# Substitutions in a minibinder against an EarA family protein

The starting design is a 79-residue minibinder that rests two helices against the archaellum operon transcriptional activator EarA family protein of Methanocella conradii. All structures and binding outcomes here are computed predictions, not assay results.

Target: MKKKDKNLGREDGNDEELLLSLQSEERRKVYIYLRLIFPAWATISEIAREIKSDYRNVLGALKGDGKRYSKKLALINVDLVEYKKGMLGRYKIYLYRAKRKG

Starting design: QSLLDRYIKLILKAVDALADYIKSLRESGEKSGASPEDVEAEIQAKIQEFFSLLSRGPDEGALEELERFVESLEEAASQ

Computed backbone of the complex, before any changes:
Amino acid sequence: MKKKDKNLGREDGNDEELLLSLQSEERRKVYIYLRLIFPAWATISEIAREIKSDYRNVLGALKGDGKRYSKKLALINVDLVEYKKGMLGRYKIYLYRAKRKG
Amino acid sequence: QSLLDRYIKLILKAVDALADYIKSLRESGEKSGASPEDVEAEIQAKIQEFFSLLSRGPDEGALEELERFVESLEEAASQ
Repeated sequence: MKKKDKNLGREDGNDEELLLSLQSEERRKVYIYLRLIFPAWATISEIAREIKSDYRNVLGALKGDGKRYSKKLALINVDLVEYKKGMLGRYKIYLYRAKRKG
Repeated sequence: QSLLDRYIKLILKAVDALADYIKSLRESGEKSGASPEDVEAEIQAKIQEFFSLLSRGPDEGALEELERFVESLEEAASQ
């Protein structure tokens, strides 16, 4: 009877989406790097440089692009990564960090 | 049960172990007065070693290498 239970599978239910998200090698590499620099924040350009990838692939891993990278399984959408706005001079930039797990 | 799930879970365990090792290296370097540049270079080398292990994909050999990597980090941390 717990099949339709609202929240009680939450503790282990998140593991399914996490595992599906991390089946992508690119999403794994981005997430791992962010975990290893935690609590520091990183730009997409920094992440791409450090994992030897390119900007578009890292952006896709973080947010999805509707082609190679699912938006549903994007690292932000499965709550593995958070972002915030910063400034570079007059321009807004985005910074990313792994979310702490309890 | 699936090999891919076991692989991902072991990777996450290795990340935790490596994060702890990195923290330990920084703390030890501060206490001993080690060059910050040398400590950070060692950290970067260890991160790249970990990423090279990840290029193998999910097979039993890759799992064994990751297990050994975790064990080596835990041994180094315990001194």

Residues belong to the binder unless labelled as the target's. On helix 1, Ile8 lies against target Leu19, Leu22 and Gln23, and Leu12 against target Leu22 and Tyr31. Ile11 and Val15 meet target Ile32, while Asp16 forms a salt bridge with target Arg35. Helix 2 brings Phe50 and Phe51 to target Ile32, and Ile47 to target Leu36. This design is the first baseline.

## 1. Positions 9 and 15

Changing lysine 9 to leucine and valine 15 to leucine is expected to enhance affinity. Position 9 stays against target Leu19. Leu15 keeps valine's contacts with target Ile32 and Arg35 and also reaches target Leu36. Its longer side chain may fill this patch better, although neither substitution is tested alone. Both are carried forward.

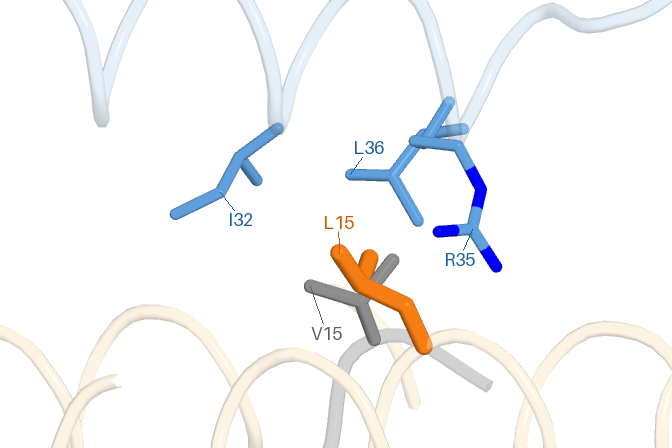
Valine 15 (gray) to leucine (orange), with target Ile32, Arg35 and Leu36 in blue. Dashes in these pictures mark polar contacts in a single prediction; the discussion ignores those that don't recur across predictions.

## 2. Positions 23, 47, 48 and 55

Lysine 23 to aspartate, isoleucine 47 to glutamine, glutamine 48 to lysine and serine 55 to threonine give a predicted gain. Lys23 had no stable partner, whereas Asp23 pairs with target Lys101. Gln47 hydrogen-bonds to the backbone of target Leu36, and positions 48 and 55 remain unengaged. Asp16 adds a salt bridge to target Arg100, suggesting that acids suit this basic loop. All four substitutions enter the baseline.

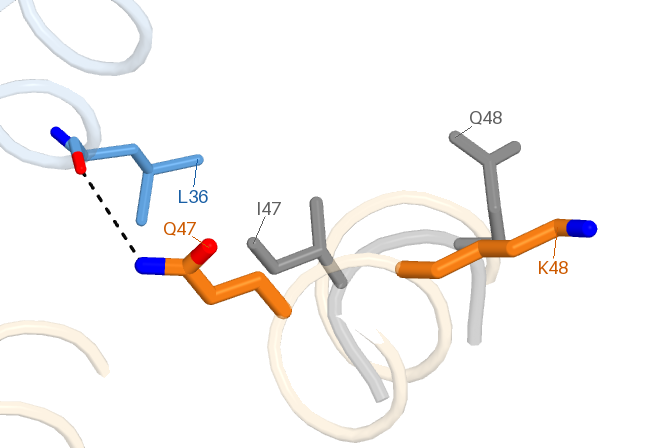
Isoleucine 47 to glutamine and glutamine 48 to lysine, with target Leu36.

## 3. Positions 7, 12, 15 and 19

With tyrosine 7 to threonine, leucine 12 to phenylalanine, leucine 15 to glutamine and alanine 19 to aspartate, predicted binding is much weaker, and the baseline stands. No reliable bound structure emerges, so disruption of the leucines' hydrophobic contacts is only a possible cause.

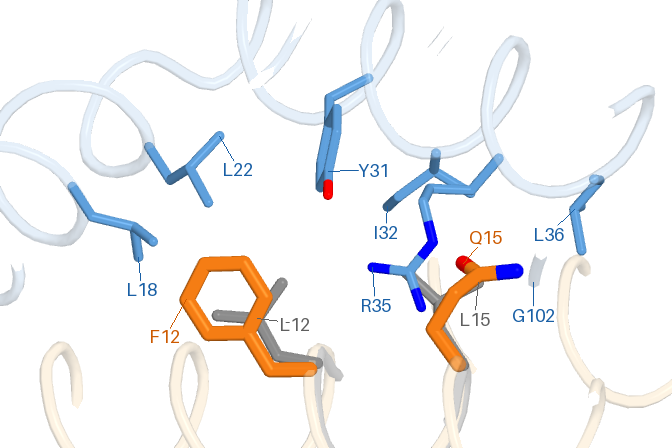
Leucine 12 to phenylalanine and leucine 15 to glutamine, overlaid on the baseline pose with target Leu22, Tyr31 and Leu36.

## 4. Positions 4 and 19

The mutant with leucine 4 to methionine and alanine 19 to glycine is superior by the score. Met4 only grazes target Gln23, where leucine packed. Gly19 trades alanine's packing on the target loop for a backbone-to-backbone hydrogen bond with target Gly102, and Asp20 gains a salt bridge to target Lys101. Removing the methyl group plausibly lets the loop settle closer. This mutant becomes the baseline.

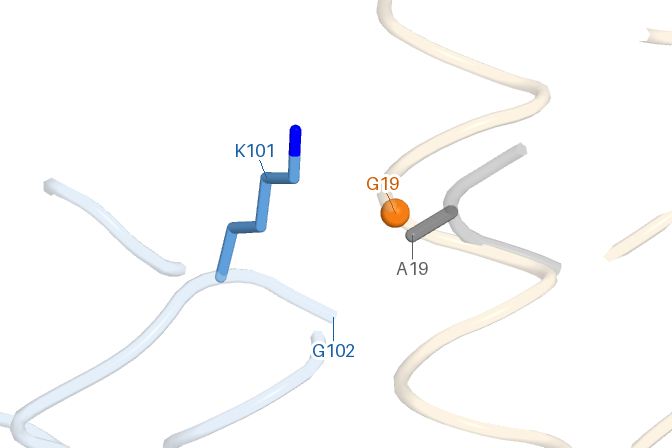
Alanine 19 to glycine, with target Lys101 and Gly102.

## 5. Positions 4, 13, 19 and 23

Methionine 4 to aspartate, lysine 13 to methionine, glycine 19 to glutamine and aspartate 23 to glutamine cause a large predicted loss. Gln19 hydrogen-bonds to target Arg35 instead of target Gly102. Positions 20 and 23 release target Lys101, which takes Asp16 away from target Arg100. This rearrangement probably matters more than peripheral positions 4 and 13.

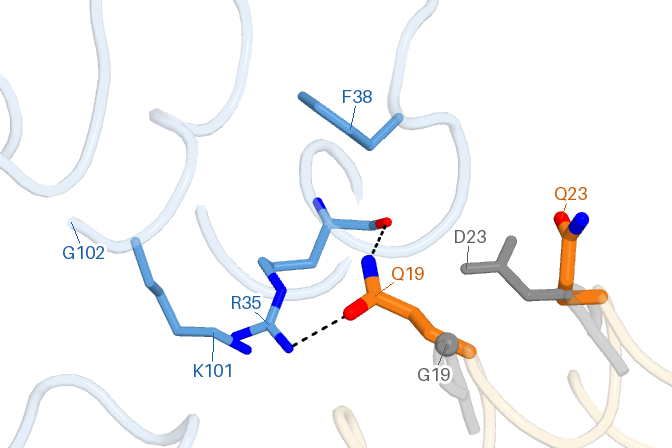
Glycine 19 and aspartate 23 to glutamine, with target Arg35, Lys101 and Gly102.

## 6. Positions 12 and 15

Changing leucine 12 to tyrosine and leucine 15 to glutamine is expected to reduce affinity sharply. The binder cannot be placed with confidence. Polar groups may be poorly tolerated where the leucines covered target Leu22, Tyr31, Ile32 and Leu36.

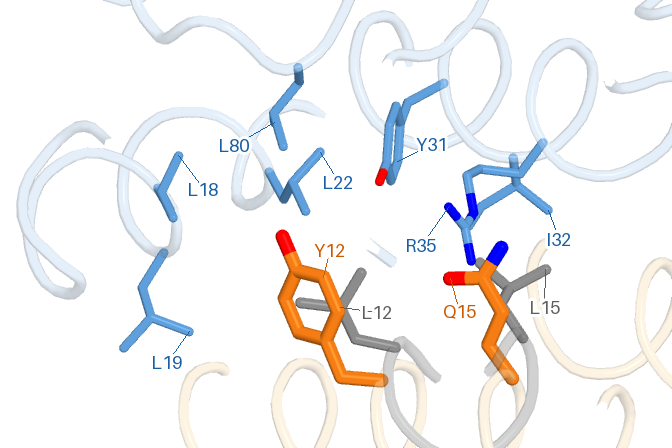
Leucine 12 to tyrosine and leucine 15 to glutamine, with target Leu22, Tyr31 and Ile32.

## 7. Positions 9 and 15

Leucine 9 to glutamate with leucine 15 to valine is far inferior by the score. Glu9 only brushes target Leu19, and Val15 touches target Gly102 but loses target Leu36. As in mutant 1, the leucine pair appears preferable, though their contributions remain unseparated.

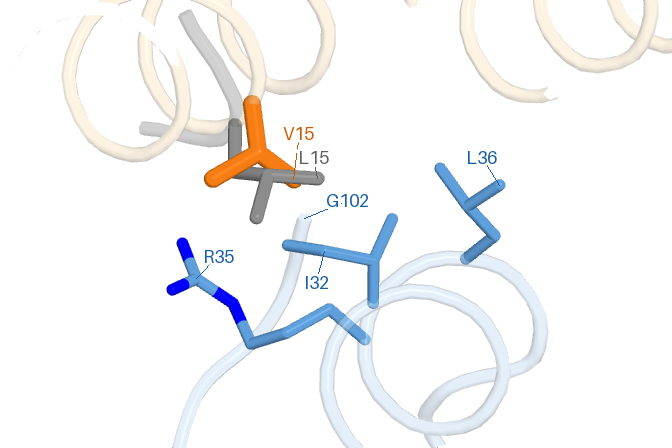
Leucine 15 to valine, with target Ile32, Arg35, Leu36 and Gly102.

## 8. Positions 13 and 15

Lysine 13 to arginine and leucine 15 to glutamate make predicted binding much weaker. Position 13 still has no lasting partner. Glu15 forms a salt bridge with target Arg35 but leaves target Ile32, and the bridges to target Lys101 disappear. The new charge pair apparently cannot repay these losses.

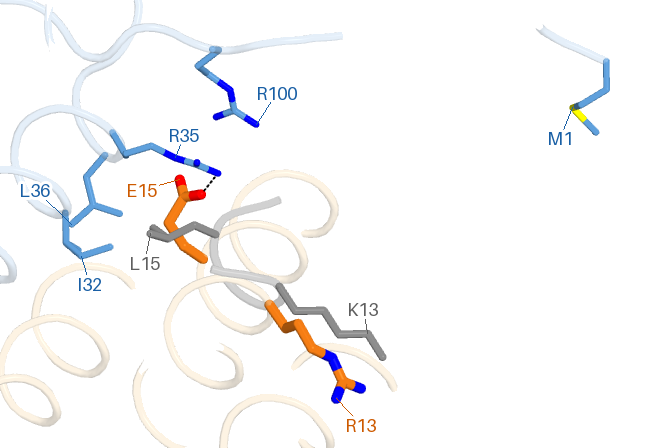
Leucine 15 to glutamate and lysine 13 to arginine, with target Ile32, Arg35 and Leu36.

## 9. Positions 18 and 23

Leucine 18 to lysine and aspartate 23 to asparagine bring a large predicted loss. Lys18 sits more firmly on target Leu36, but neutral Asn23 loses target Lys101, as does Asp20. Leu12 also leaves target Leu22 and Tyr31, suggesting a disturbance along the helix.

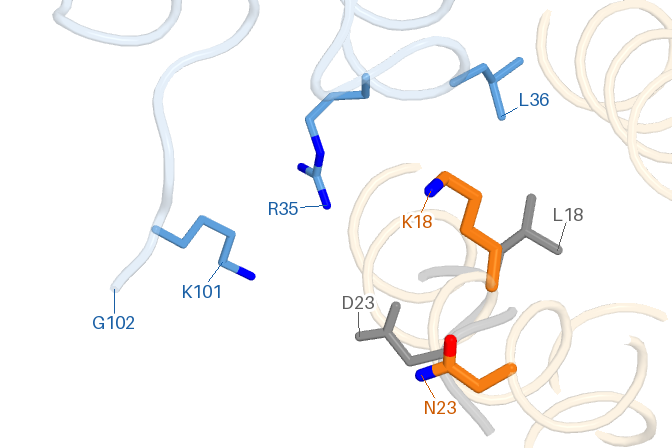
Leucine 18 to lysine and aspartate 23 to asparagine, with target Leu36 and Lys101.

## 10. Positions 18 and 47

Changing leucine 18 to phenylalanine and glutamine 47 to leucine is expected to reduce affinity greatly. Both new side chains press against target Leu36, which their baseline counterparts only skim. However, Leu12 loses its packing and Asp16 loses target Arg100. Extra hydrophobic bulk here may shift helix 1.

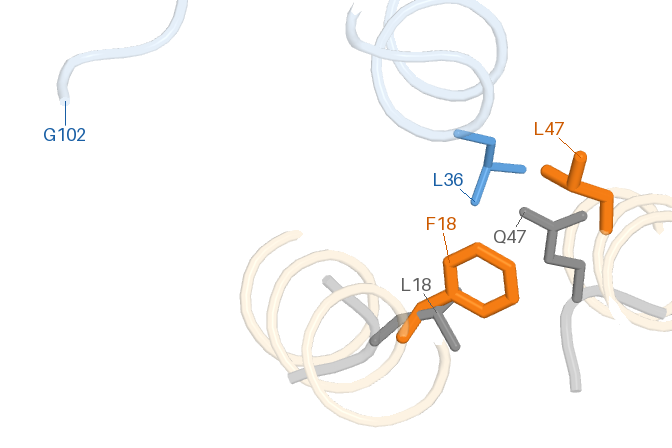
Glutamine 47 to leucine and leucine 18 to phenylalanine, with target Leu36 and Gly102.

## 11. Positions 9, 19, 47 and 51

With leucine 9 to phenylalanine, glycine 19 to alanine, glutamine 47 to alanine and phenylalanine 51 to tyrosine, predicted binding is weaker. Tyr51 preserves contact with target Ile32 and Leu36, but Phe9 and Ala47 disengage. Ala19 lacks the bond to target Gly102, consistent with a methyl group obstructing the loop.

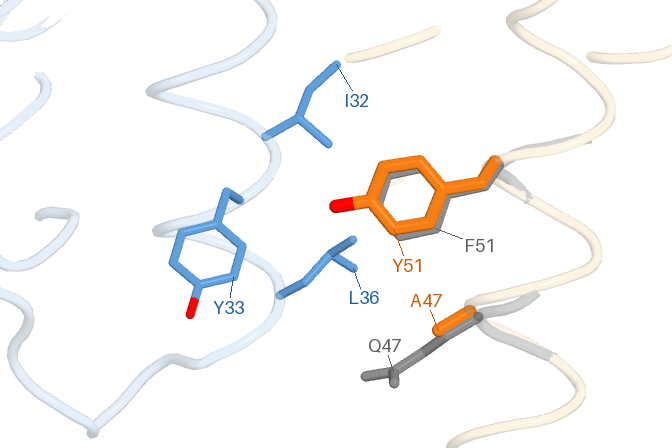
Phenylalanine 51 to tyrosine and glutamine 47 to alanine, with target Ile32, Tyr33 and Leu36.

## 12. Positions 19 and 20

Glycine 19 to serine with aspartate 20 to glutamate is far inferior by the score. Ser19 loses the bond to target Gly102, and Glu20, despite keeping its charge, loses target Lys101. Asp16 and Asp23 also release the loop, so its fit seems to depend on shape as well as charge.

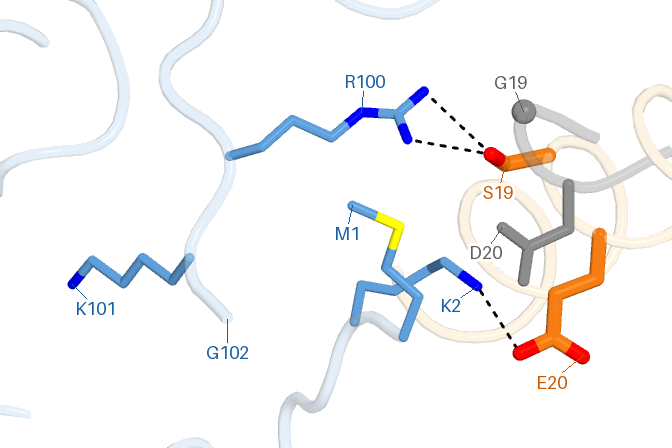
Glycine 19 to serine and aspartate 20 to glutamate, with target Arg100, Lys101 and Gly102.

## 13. Positions 1, 8, 11 and 16

Glutamine 1 to phenylalanine, isoleucine 8 to threonine, isoleucine 11 to phenylalanine and aspartate 16 to tyrosine produce a large predicted loss. The modelled complex is too uncertain to explain it. Altered packing at the isoleucine sites and removal of Asp16's charge could both contribute.

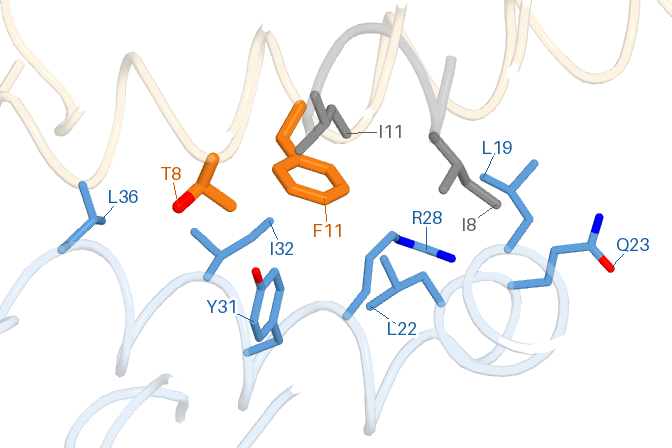
Isoleucine 11 to phenylalanine and isoleucine 8 to threonine, with target Leu19, Leu22 and Ile32.

## 14. Positions 19 and 23

Changing glycine 19 to aspartate and aspartate 23 to tyrosine is expected to reduce affinity. Asp19 exchanges the backbone bond for salt bridges with target Arg35 and Arg100, perhaps competing with Asp16, which loses the latter. Tyr23 finds no stable partner, and Asp20 also lets go of target Lys101.

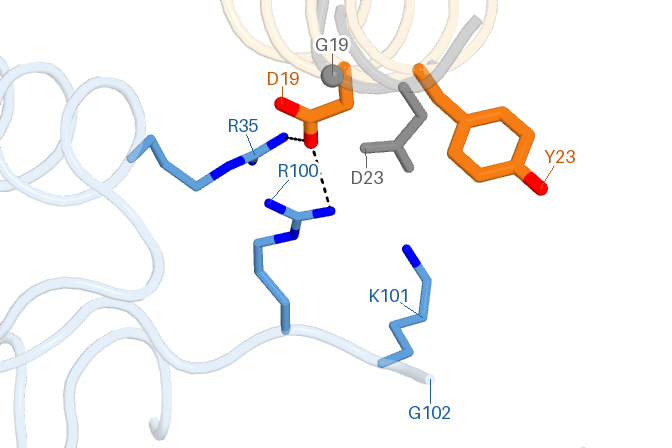
Glycine 19 to aspartate and aspartate 23 to tyrosine, with target Arg35, Arg100 and Lys101.

## 15. Positions 5, 15, 16 and 54

Aspartate 5 to proline, leucine 15 to arginine, aspartate 16 to tyrosine and leucine 54 to glutamate leave predicted binding far weaker. No dependable arrangement is found. Proline cannot reproduce Asp5's hydrogen bond to target Gln23, and charges near target Ile32 may be costly.

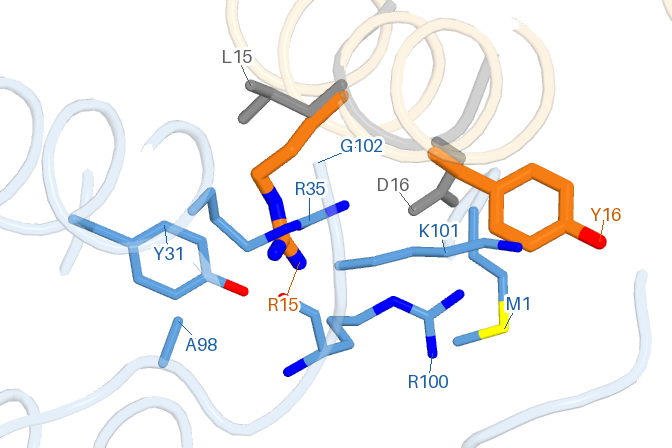
Leucine 15 to arginine and aspartate 16 to tyrosine, overlaid on the baseline pose with target Tyr31, Arg35 and Arg100.

## 16. Positions 1, 12, 16 and 23

The mutant with glutamine 1 to phenylalanine, leucine 12 to asparagine, aspartate 16 to alanine and aspartate 23 to asparagine is far inferior by the score. Its placement is unresolved. It plausibly suffers from losing both a hydrophobic anchor and acids that paired with target Arg35, Arg100 and Lys101.

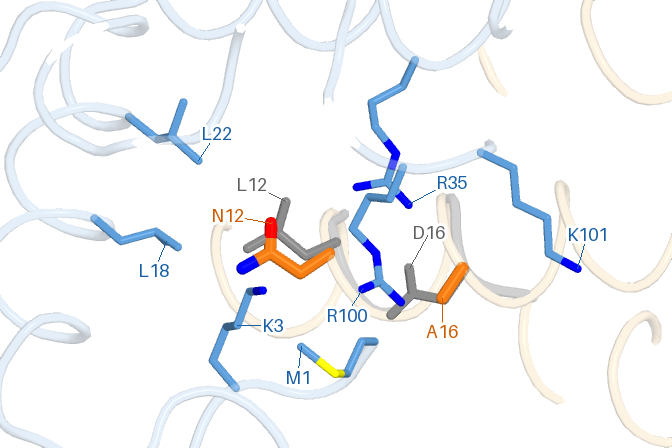
Leucine 12 to asparagine and aspartate 16 to alanine, overlaid on the baseline pose with target Leu22, Arg35 and Arg100.

## 17. Positions 1, 8, 12 and 51

Glutamine 1 to arginine, isoleucine 8 to glutamine, leucine 12 to tyrosine and phenylalanine 51 to isoleucine give a large predicted loss. The new contacts cannot be assigned reliably. Ile8 and Leu12 share target Leu22 in the baseline, and more polar replacements may spoil that cluster.

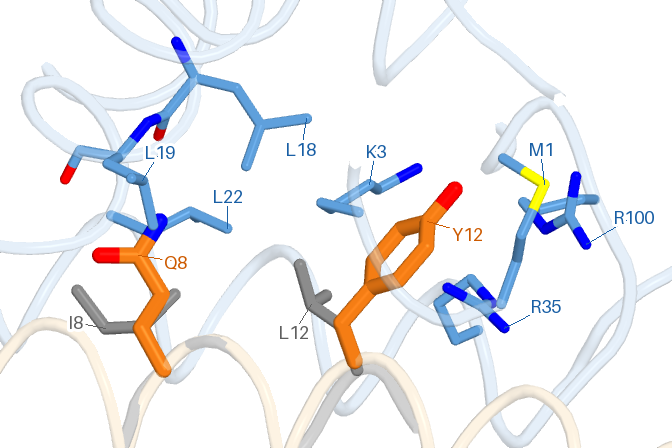
Isoleucine 8 to glutamine and leucine 12 to tyrosine, overlaid on the baseline pose with target Leu18, Leu19 and Leu22.

## 18. Positions 15, 23, 47 and 50

Leucine 15 to isoleucine, aspartate 23 to asparagine, glutamine 47 to methionine and phenylalanine 50 to leucine are expected to reduce affinity greatly. Ile15 misses target Leu36, although Met47 now lies against it, and position 50 remains marginal. The bridges to target Lys101 vanish, so leucine's shape and aspartate's charge may both matter.

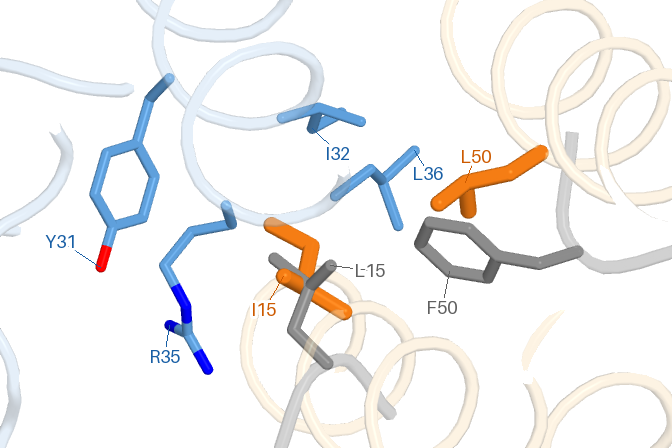
Leucine 15 to isoleucine and phenylalanine 50 to leucine, with target Ile32, Arg35 and Leu36.

## 19. Positions 13 and 16

With lysine 13 to tyrosine and aspartate 16 to asparagine, predicted binding is much weaker. Asn16 keeps target Arg35 and Arg100 through hydrogen bonds rather than salt bridges, and Asp20 loses target Lys101. Because position 13 stays unengaged, the missing negative charge is the likelier cause.

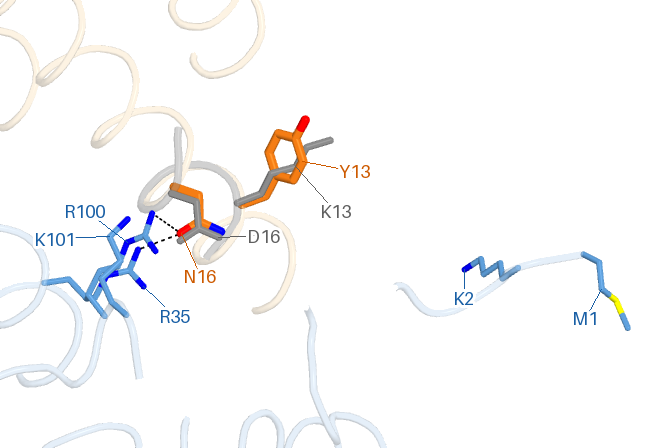
Aspartate 16 to asparagine and lysine 13 to tyrosine, with target Arg35, Arg100 and Lys101.

## What the predictions favor

Mutant 4 is the best design, with far stronger predicted binding than the start and a confidently modelled interface. It combines the substitutions of mutants 1, 2 and 4.

Final design: QSLMDRYILLILKALDALGDYIDSLRESGEKSGASPEDVEAEIQAKQKEFFSLLTRGPDEGALEELERFVESLEEAASQ

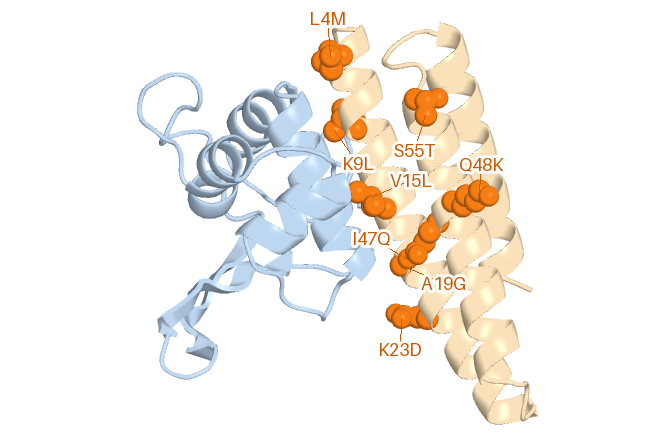
The final complex, with the target pale blue, the binder pale orange and side chains that differ from the start as orange spheres.

The predictions favor a hydrophobic face against the target's helices. Ile8, Leu9 and Leu12 together cover target Leu19, Leu22 and Tyr31, with Asp5 hydrogen-bonding to target Gln23 alongside. Ile11, Leu15 and Phe51 meet target Ile32, and the last two extend to target Leu36.

They also favor acids facing the target's basic residues: Asp16 for target Arg35 and Arg100, and Asp20 and Asp23 for target Lys101. Between them, glycine at position 19 appears to allow backbone bonding to target Gly102.

Since substitutions always come in groups, single-position preferences are inferences. With that limit, the predictions argue against polar replacements at 8, 12 and 15, neutral residues at 16 and 23, a side chain at 19, and extra bulk at 18. A new contact is not expected to help when it displaces this network.